Fitting a nanobody to a CRM domain-containing protein

How does a binder grip a surface crowded with charges that are already comfortable in water? Our target, a CRM domain-containing protein, poses that problem. Its site is a largely acidic stretch of helices, loops and a short strand, with hydrophobic side chains scattered through it, and any polar group a binder covers needs compensation for the water it loses.

The target sequence is: MTDTTAVTLTPAEKKALKAQAHALDPVVLIGDKGLTPNVVKEIDMNLNAHGLIKVRVAGDDREARLEYAQAICDETGAALVQHIGKLLVLFRPKAEDSEKAKAKSRPKPKGPRQTKRQFASKA

The starting nanobody is: QWQLVESGGGLVQAGGSLRLSCTASGFTIEDNRMAWYRQTAGNEREWVAFIFIIGRINYAKSVKGRFTISRDNAKNTVYLQMNSLKPEDTAVYYCATRDLTGLSSSEIHWGQGTPVTVSS

Computed backbone of the complex, before any changes:
């Protein structure tokens, strides 16, 4: 399958991911050469490994950072969770997690308690 | 100097097929987002398909299922296979790439275009 849909996050999902991202260290730097092919591939590899990552952007140009964020999301299919300072927080479900989420729904627990479903994988 | 040369356009009857080619020079298509756009008379160019560096592909809704973008990295060439053509697909087709280091619209590199006419 080569035709893939970019990740879309609800406000609640974004909020949860922002909270998780707070403690993360950046794993990729976009330096003075900008968003090079090697940086894109490095981001893709880190998204495969971690799902939720931080990327640091060198320099003081906020408009360039916003353009990088858009280009990264287009290239990788990731969602931009947060842009704060010189950091971009990106999320893409790992391929393994996406496959598990596509599996048939499990039966509801038989006990008196009901388990709320987590967010749907199809969105 | 980055250059893109499109070929393969022409006149075809509705329901027919064409394959467009775009040969790049001055850069490696494997390292760059590649796109097909098209333009009808009096309108702005509209995107048709993208193939991204990591191999992700997007199609415009109007062509999904009929058009296929692909690349041959050894020939530094991007293709657009157009099947089940409709008169509405009549346009000049452009190959494009963006240099990610300069992300403004002024950094999009265009070919000269190849005309496609689909007769009813």
């Amino acid at each position: 399958m080569t035709d893939t849909t970019a990740v879309t996050l609800t406000p609640a999902e974004k909020k949860a991911l922002k909270a998780q991202a707070h403690a993360l260290d950046p794993v990729v730097l976009i330096g003075d050469k900008g968003l090079t092919p090697n940086v894109v591939k490095e981001i893709d590899m880190n998204l495969n490994a971690h799902g939720l990552i931080k990327v640091r952007v060198a320099g003081d140009d906020r408009e360039a950072r916003l353009e990088y964020a858009q280009a990264i999301c287009d290239e990788t299919g990731a969602a931009l969770v947060q842009h704060i300072g010189k950091l971009l927080v990106l999320f893409r479900p790992k391929a393994e997690d996406s496959e598990k989420a596509k599996a048939k729904s499990r039966p509801k627990p038989k006990g008196p308690r009901q388990t709320k479903r987590q967010f749907a994988s199809k969105a | 100097q980055w250059q893109l040369v499109e070929s393969g356009g022409g006149l075809v009857q509705a329901g027919g097929s064409l394959r467009l080619s775009c040969t790049a020079s001055g850069f490696t298509i494997e390292d760059n987002r590649m796109a097909w756009y098209r333009q009808t008379a009096g309108n702005e160019r509209e995107w048709v398909a993208f193939i991204f560096i990591i191999g992700r592909i997007n199609y415009a809704k109007s062509v999904k299922g009929r058009f296929t973008i692909s690349r041959d990295n050894a020939k530094n060439t991007v293709y657009l296979q157009m099947n089940s053509l409709k008169p509405e697909d009549t346009a000049v087709y452009y190959c494009a790439t963006r240099d990610l280091t300069g992300l403004s619209s002024s950094e999009i590199h265009w070919g000269q275009g190849t005309p496609v006419t689909v007769s009813s």

Every structure and effect described here is computed, not measured. Residues are numbered sequentially along each chain, not by an antibody scheme. Each step mutates the parent sequence, meaning the best nanobody so far.

Is predicted binding to the target diminished in the I53R, Y59H variant? Yes, greatly. In the parent sequence, I53 of CDR2 lies against target P37, K41 and E75, and its backbone hydrogen-bonds to that glutamate. Y59, also in CDR2, rests on target D3. The variant cannot be placed reliably. An arginine beside the target's lysine may be unwelcome, but we cannot separate the mutations.

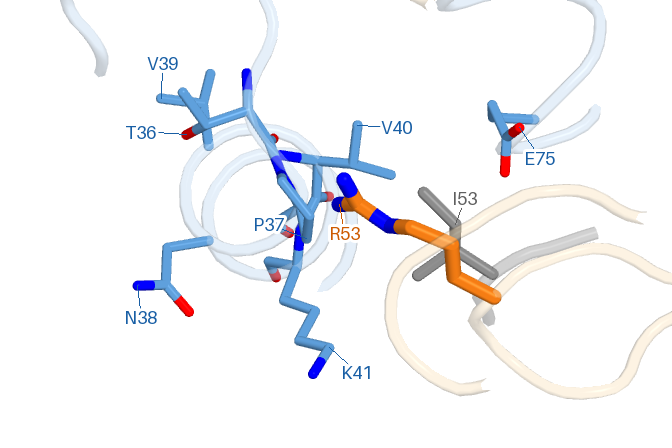
I53R overlaid on the parent pose near target P37, K41 and E75, with the old side chain gray, the new orange and the target blue. The close-ups each come from a single predicted structure, whose polar contacts are dashed; the text follows the consensus of the predictions, so the two can differ.

Is the R56Y variant an improvement over the parent sequence? No, it is predicted to be a long step backward. R56 in CDR2 hydrogen-bonds to the target backbone at T4, D74 and E75 and leans on target T76 and G77. With tyrosine, no dependable pose emerges. Arginine offers a fan of hydrogen-bond donors, which a lone hydroxyl probably cannot replace.

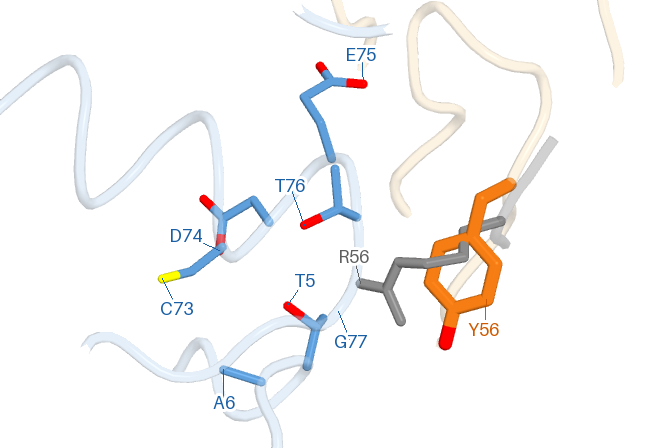
R56Y beside target D74, E75, T76 and G77.

Does I53R with Y59N reduce binding? Yes, sharply, in the prediction. We again replace the side chains that meet target P37 and D3, and the binding geometry is again uncertain. The recurring arginine is a natural suspect, although both pairs also remove the tyrosine.

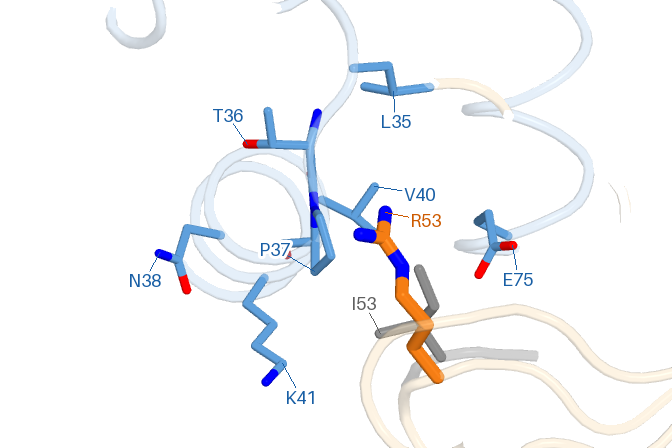
I53R overlaid on the parent pose near target P37, V40, K41 and E75.

Is binding diminished in the L100H variant? No, it is predicted to be about the same. L100 in CDR3 only grazes target L35, V40 and E75, and histidine similarly brushes target L35, A71 and E75. The nanobody shifts, losing its I57 backbone hydrogen bond with target T4 and its K64 salt bridge with target D3, yet shows no clear cost. We keep leucine.

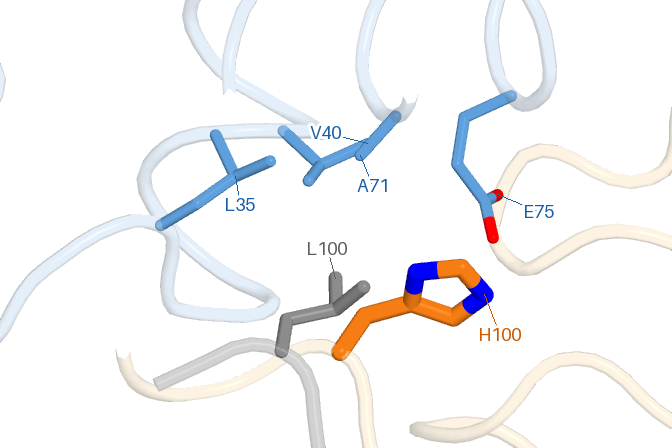
L100H among target L35, V40, A71 and E75.

Does the D31Y, R56M variant improve on the parent sequence? No, its predicted binding is far worse. D31 in CDR1 touches target P37 and forms a salt bridge with target K41. Tyrosine lacks that charge, and methionine lacks the donors of binder R56. Either loss could matter, but there is no trustworthy pose to inspect.

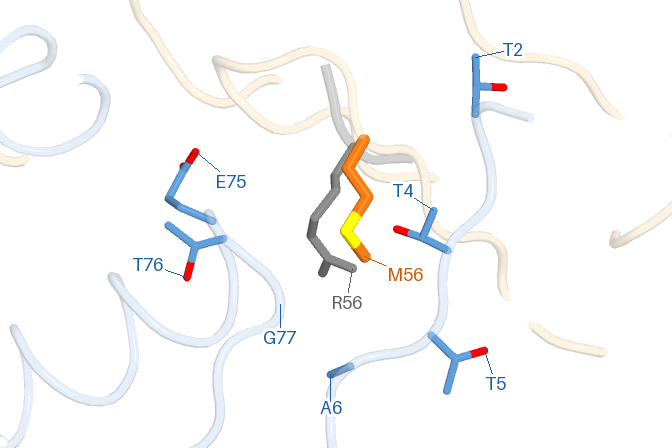
R56M overlaid on the parent pose near target T4, E75, T76 and G77.

Does F52T with T101S reduce binding? No, it increases predicted binding, and this variant becomes the parent sequence. In CDR2, F52 lies across target D74 and E75, whereas threonine touches that E75 and hydrogen-bonds to its backbone. Position 101 in CDR3 makes no lasting contact before or after. As the pose adjusts, binder R33 bonds to the backbone of target D74, and binder R98 pairs with its charge. We cannot tell which mutation earns the credit.

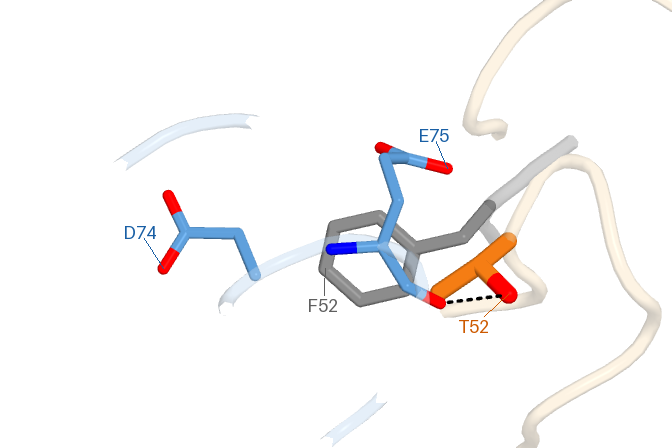
F52T beside target D74 and E75.

Is binding diminished in the T52H, L100M variant? Yes, it is predicted to be. Histidine still touches target E75 but gives up the backbone hydrogen bond, while methionine merely skims target L35 and V40. In the shifted pose, binder R33 loses its hydrogen bond to target D74 and its salt bridge to target E75, which plausibly contributes.

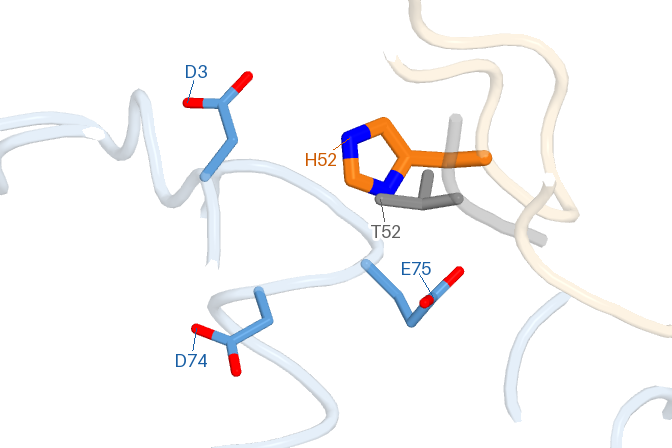
T52H near target D3, D74 and E75.

Is the F50T, S104P variant an improvement? Yes, a predicted improvement, and both mutations carry forward. Position 50 in CDR2 has no steady contact with either side chain. In CDR3, S104 hardly reaches target E67, but proline settles against target A64 and E67 on a helix. The pose moves, bringing binder R33 and L100 against target E75 and joining the backbones of binder S101 and target L35, though the recently gained bonds to target D74 go. Proline may both stiffen the loop and supply packing, but an indirect effect of F50T remains possible.

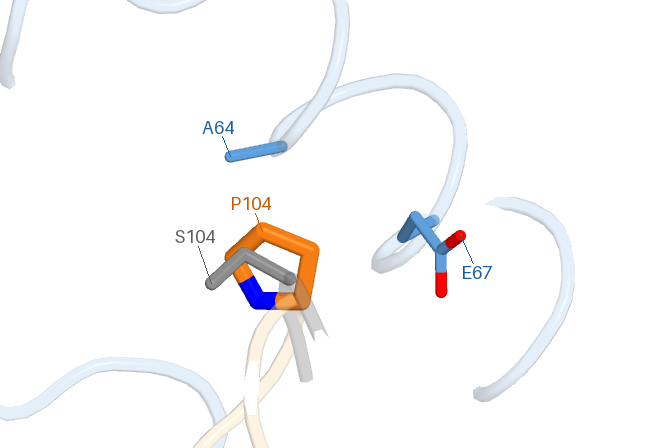
S104P beside target A64 and E67, with the old binder overlaid on the new pose.

Does I54N with N58L reduce binding? Yes, the predicted loss from this CDR2 pair is large. I54 contacts target D44 and T76, while asparagine hydrogen-bonds to the aspartate and leaves the threonine. Position 58 trades a faint touch on target T4 for one on target T5, and binder R56 slips off target G77. A new hydrogen bond evidently guarantees nothing, perhaps because its partners must first shed water.

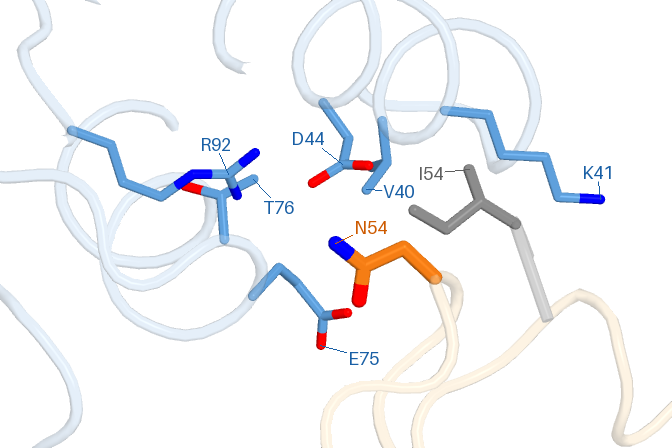
I54N near target K41, D44 and T76.

Is modelled binding diminished in the T52N, L100I variant? Yes, diminished. Asparagine preserves threonine's contacts with target E75. Isoleucine keeps target L35 and A71 but exchanges target E75 for T36 and P37. With the accompanying shift, binder S101 loses its backbone bond to target L35, and binder R56 approaches the like charge of target R92. The cost may therefore arise away from the mutated residues.

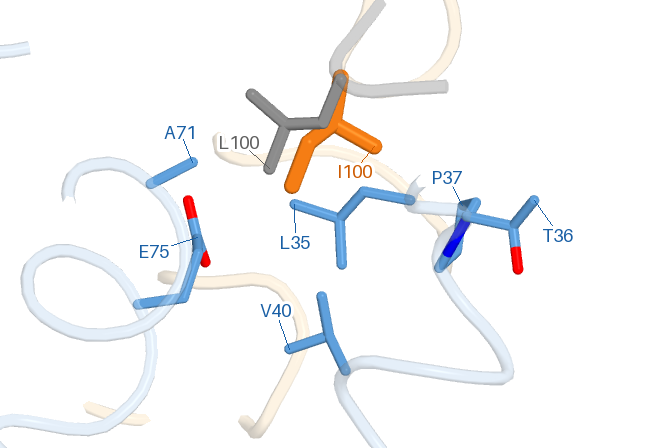
L100I among target L35, T36, P37, A71 and E75.

Is the I53F, L103V variant better than the parent sequence? No, it is a major predicted setback. I53 now fits against target V40, K41 and E75, and L103 in CDR3 reaches target Y68. The variant has no convincing pose. Phenylalanine may be too bulky, valine too short, or both.

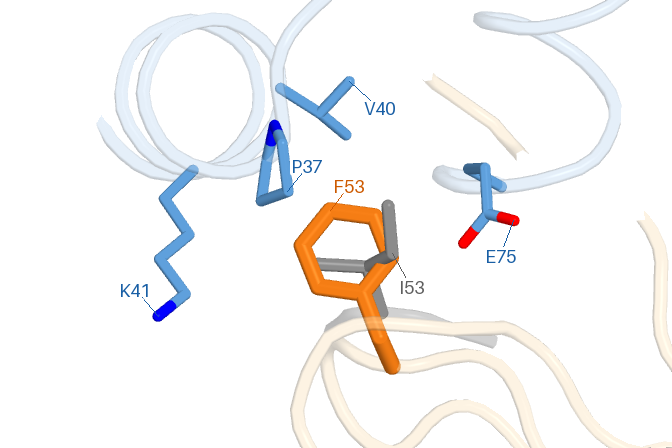
I53F near target P37, V40, K41 and E75.

Does T52F reduce binding? No, it raises predicted binding, so phenylalanine returns to the parent sequence. Threonine's hydrogen bond gives way to a ring covering target D74 and E75. Binder R33 gains a salt bridge with target D74, and binder R56 a hydrogen bond to the backbone of target E75. Broad packing seems more valuable here than the hydroxyl. The earlier gain may thus have come from T101S, although the surrounding sequence has changed since.

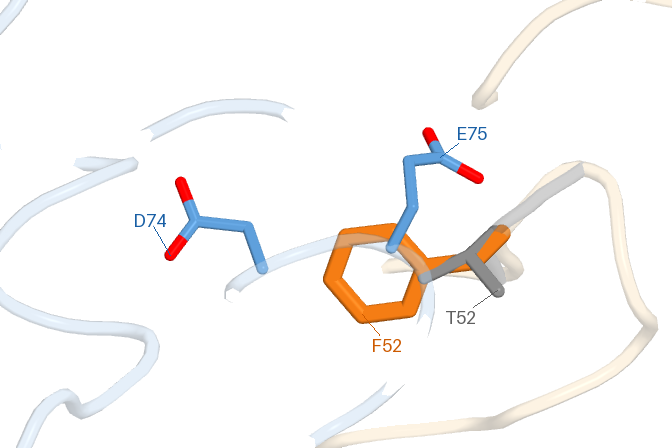
T52F beside target D74 and E75.

Is binding diminished in the P104G variant? Yes, heavily, by the prediction. Proline sits against target E63, A64 and E67, whereas glycine scarcely meets the last of these. As the pose shifts, binder R98 loses its salt bridge with target E67, and binder L100 loses its packing against target A71 and E75. This single mutation shows that position 104 matters in the prediction, probably through both contact and loop rigidity.

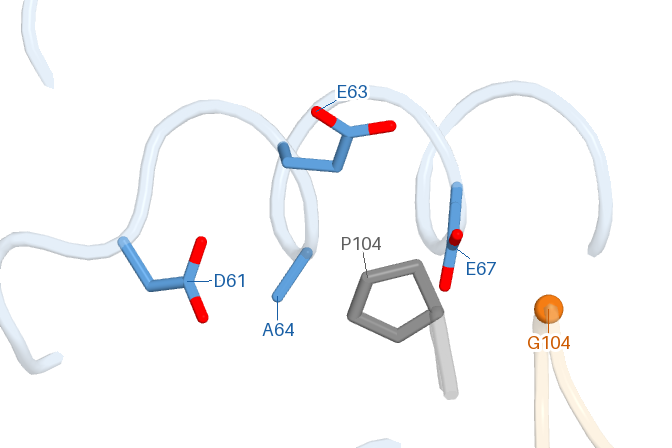
P104G near target E63, A64 and E67.

Is the I54V variant an improvement? No, its predicted binding is on par, and isoleucine stays. Valine holds the contact with target D44 and lets go of target T76. That contact looks dispensable, so its loss alone is unlikely to explain the result for I54N with N58L.

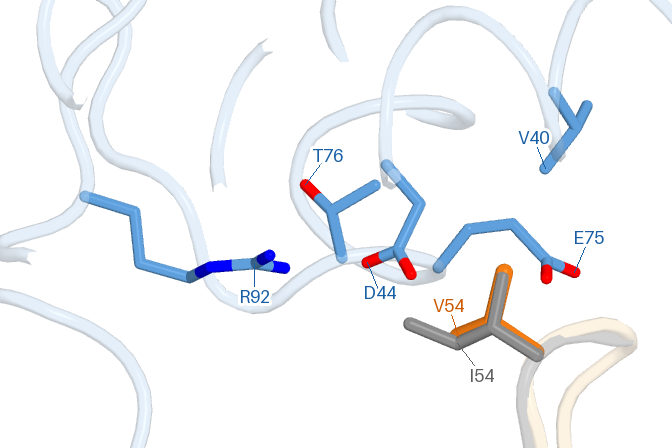
I54V near target D44 and T76.

Does T50R with L100P reduce binding? Yes, predicted binding falls steeply. Arginine at 50 finds no stable partner on the target. Leucine's packing against target L35, A71 and E75 dwindles to proline's glancing touch on L35. The pose changes, and the salt bridges from binder R33 to target D74 and from binder R98 to target E67 disappear. Proline may distort CDR3 here, though the arginine could share the blame.

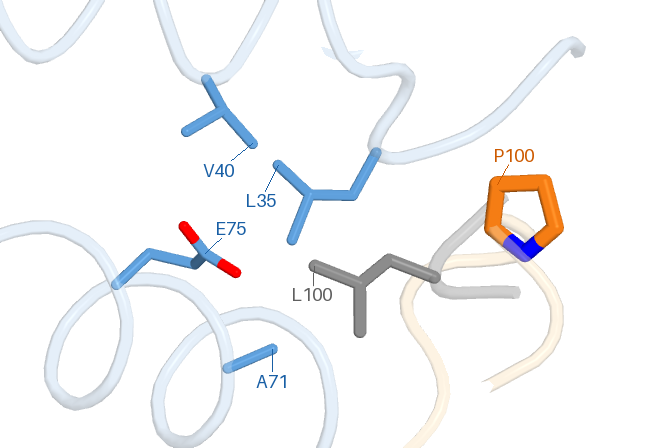
L100P among target L35, V40, A71 and E75.

Is computed binding diminished in the F52Q, S101D variant? Yes, severely. Glutamine touches target E75 and bonds to the backbone of target D74, but the nanobody shifts and its R33 loses the salt bridge there. Serine's backbone bond with target L35 and packing against target T36 fade to light touches with aspartate. Losing the ring and adding negative charge near an acidic site are both plausible causes.

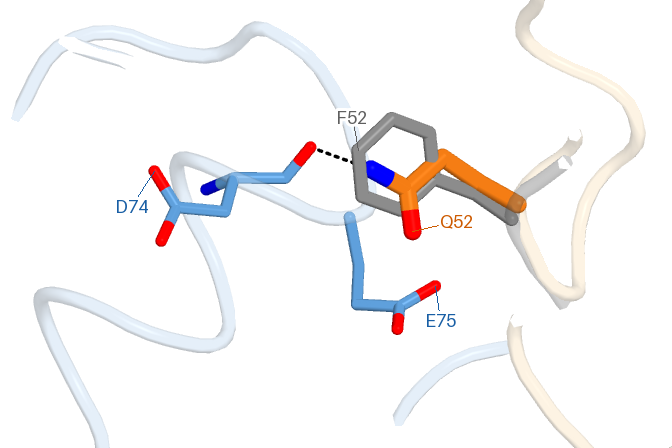
F52Q beside target D74 and E75.

Is the R33W, T50L variant an improvement over the parent sequence? No, it is a predicted step backward. R33 in CDR1 forms salt bridges with target D74 and E75, bonds to the backbone of target A71 and touches target F119. Tryptophan only brushes target E75. Since position 50 still makes no steady contact, losing the arginine is the likelier explanation.

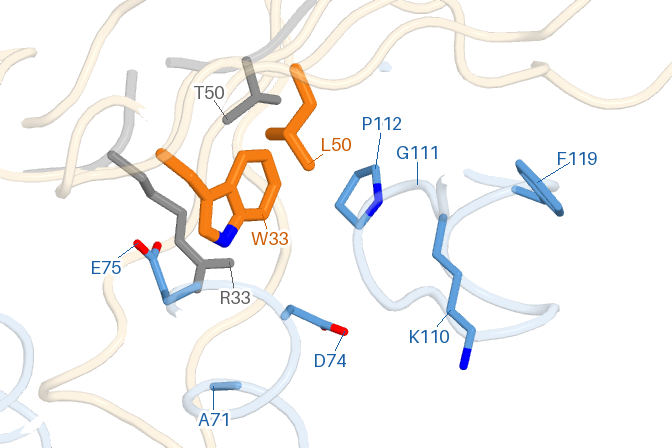
R33W and T50L with target A71, D74, E75 and F119.

The best design overall carries F50T, T101S and S104P, with F52 as in the starting nanobody. It is predicted to bind far better than the start, and its interface is modelled with confidence.

Its sequence is: QWQLVESGGGLVQAGGSLRLSCTASGFTIEDNRMAWYRQTAGNEREWVATIFIIGRINYAKSVKGRFTISRDNAKNTVYLQMNSLKPEDTAVYYCATRDLSGLPSSEIHWGQGTPVTVSS

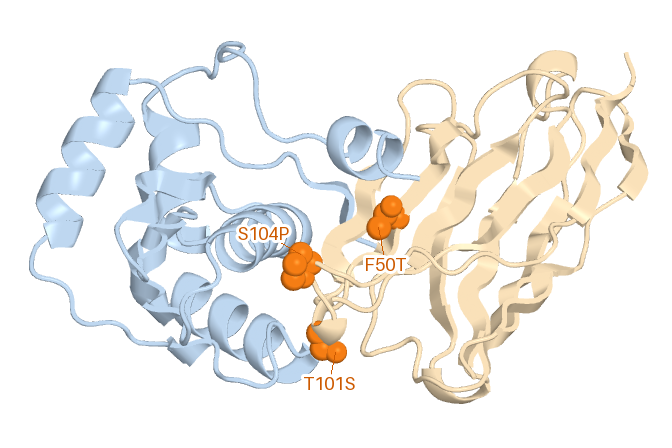
The final complex, with the target pale blue, the binder pale orange and side chains that differ from the start as orange spheres.

So what does this target want from a binder? Around target D74 and E75, the predictions favor an arginine at binder position 56 to bond with the backbone, another at 33 to pair with the acids, and phenylalanine at 52 to cover them. Beside these they favor branched aliphatic side chains, with isoleucine at 53 and isoleucine or valine at 54. Binder D31, K64 and R98 supply complementary charges for target K41, D3 and E67.

In CDR3, the favored arrangement has proline at 104 against the target helix, serine at 101 with its backbone bonded to target L35, and leucines at 100 and 103. The clearest things to avoid are tyrosine at 56 and glycine at 104, each very costly on its own. Paired mutations also caution against charge or bulk at 53, tryptophan at 33, proline at 100, aspartate at 101, and trading a well-fitted hydrophobic side chain for a polar one merely to gain a hydrogen bond.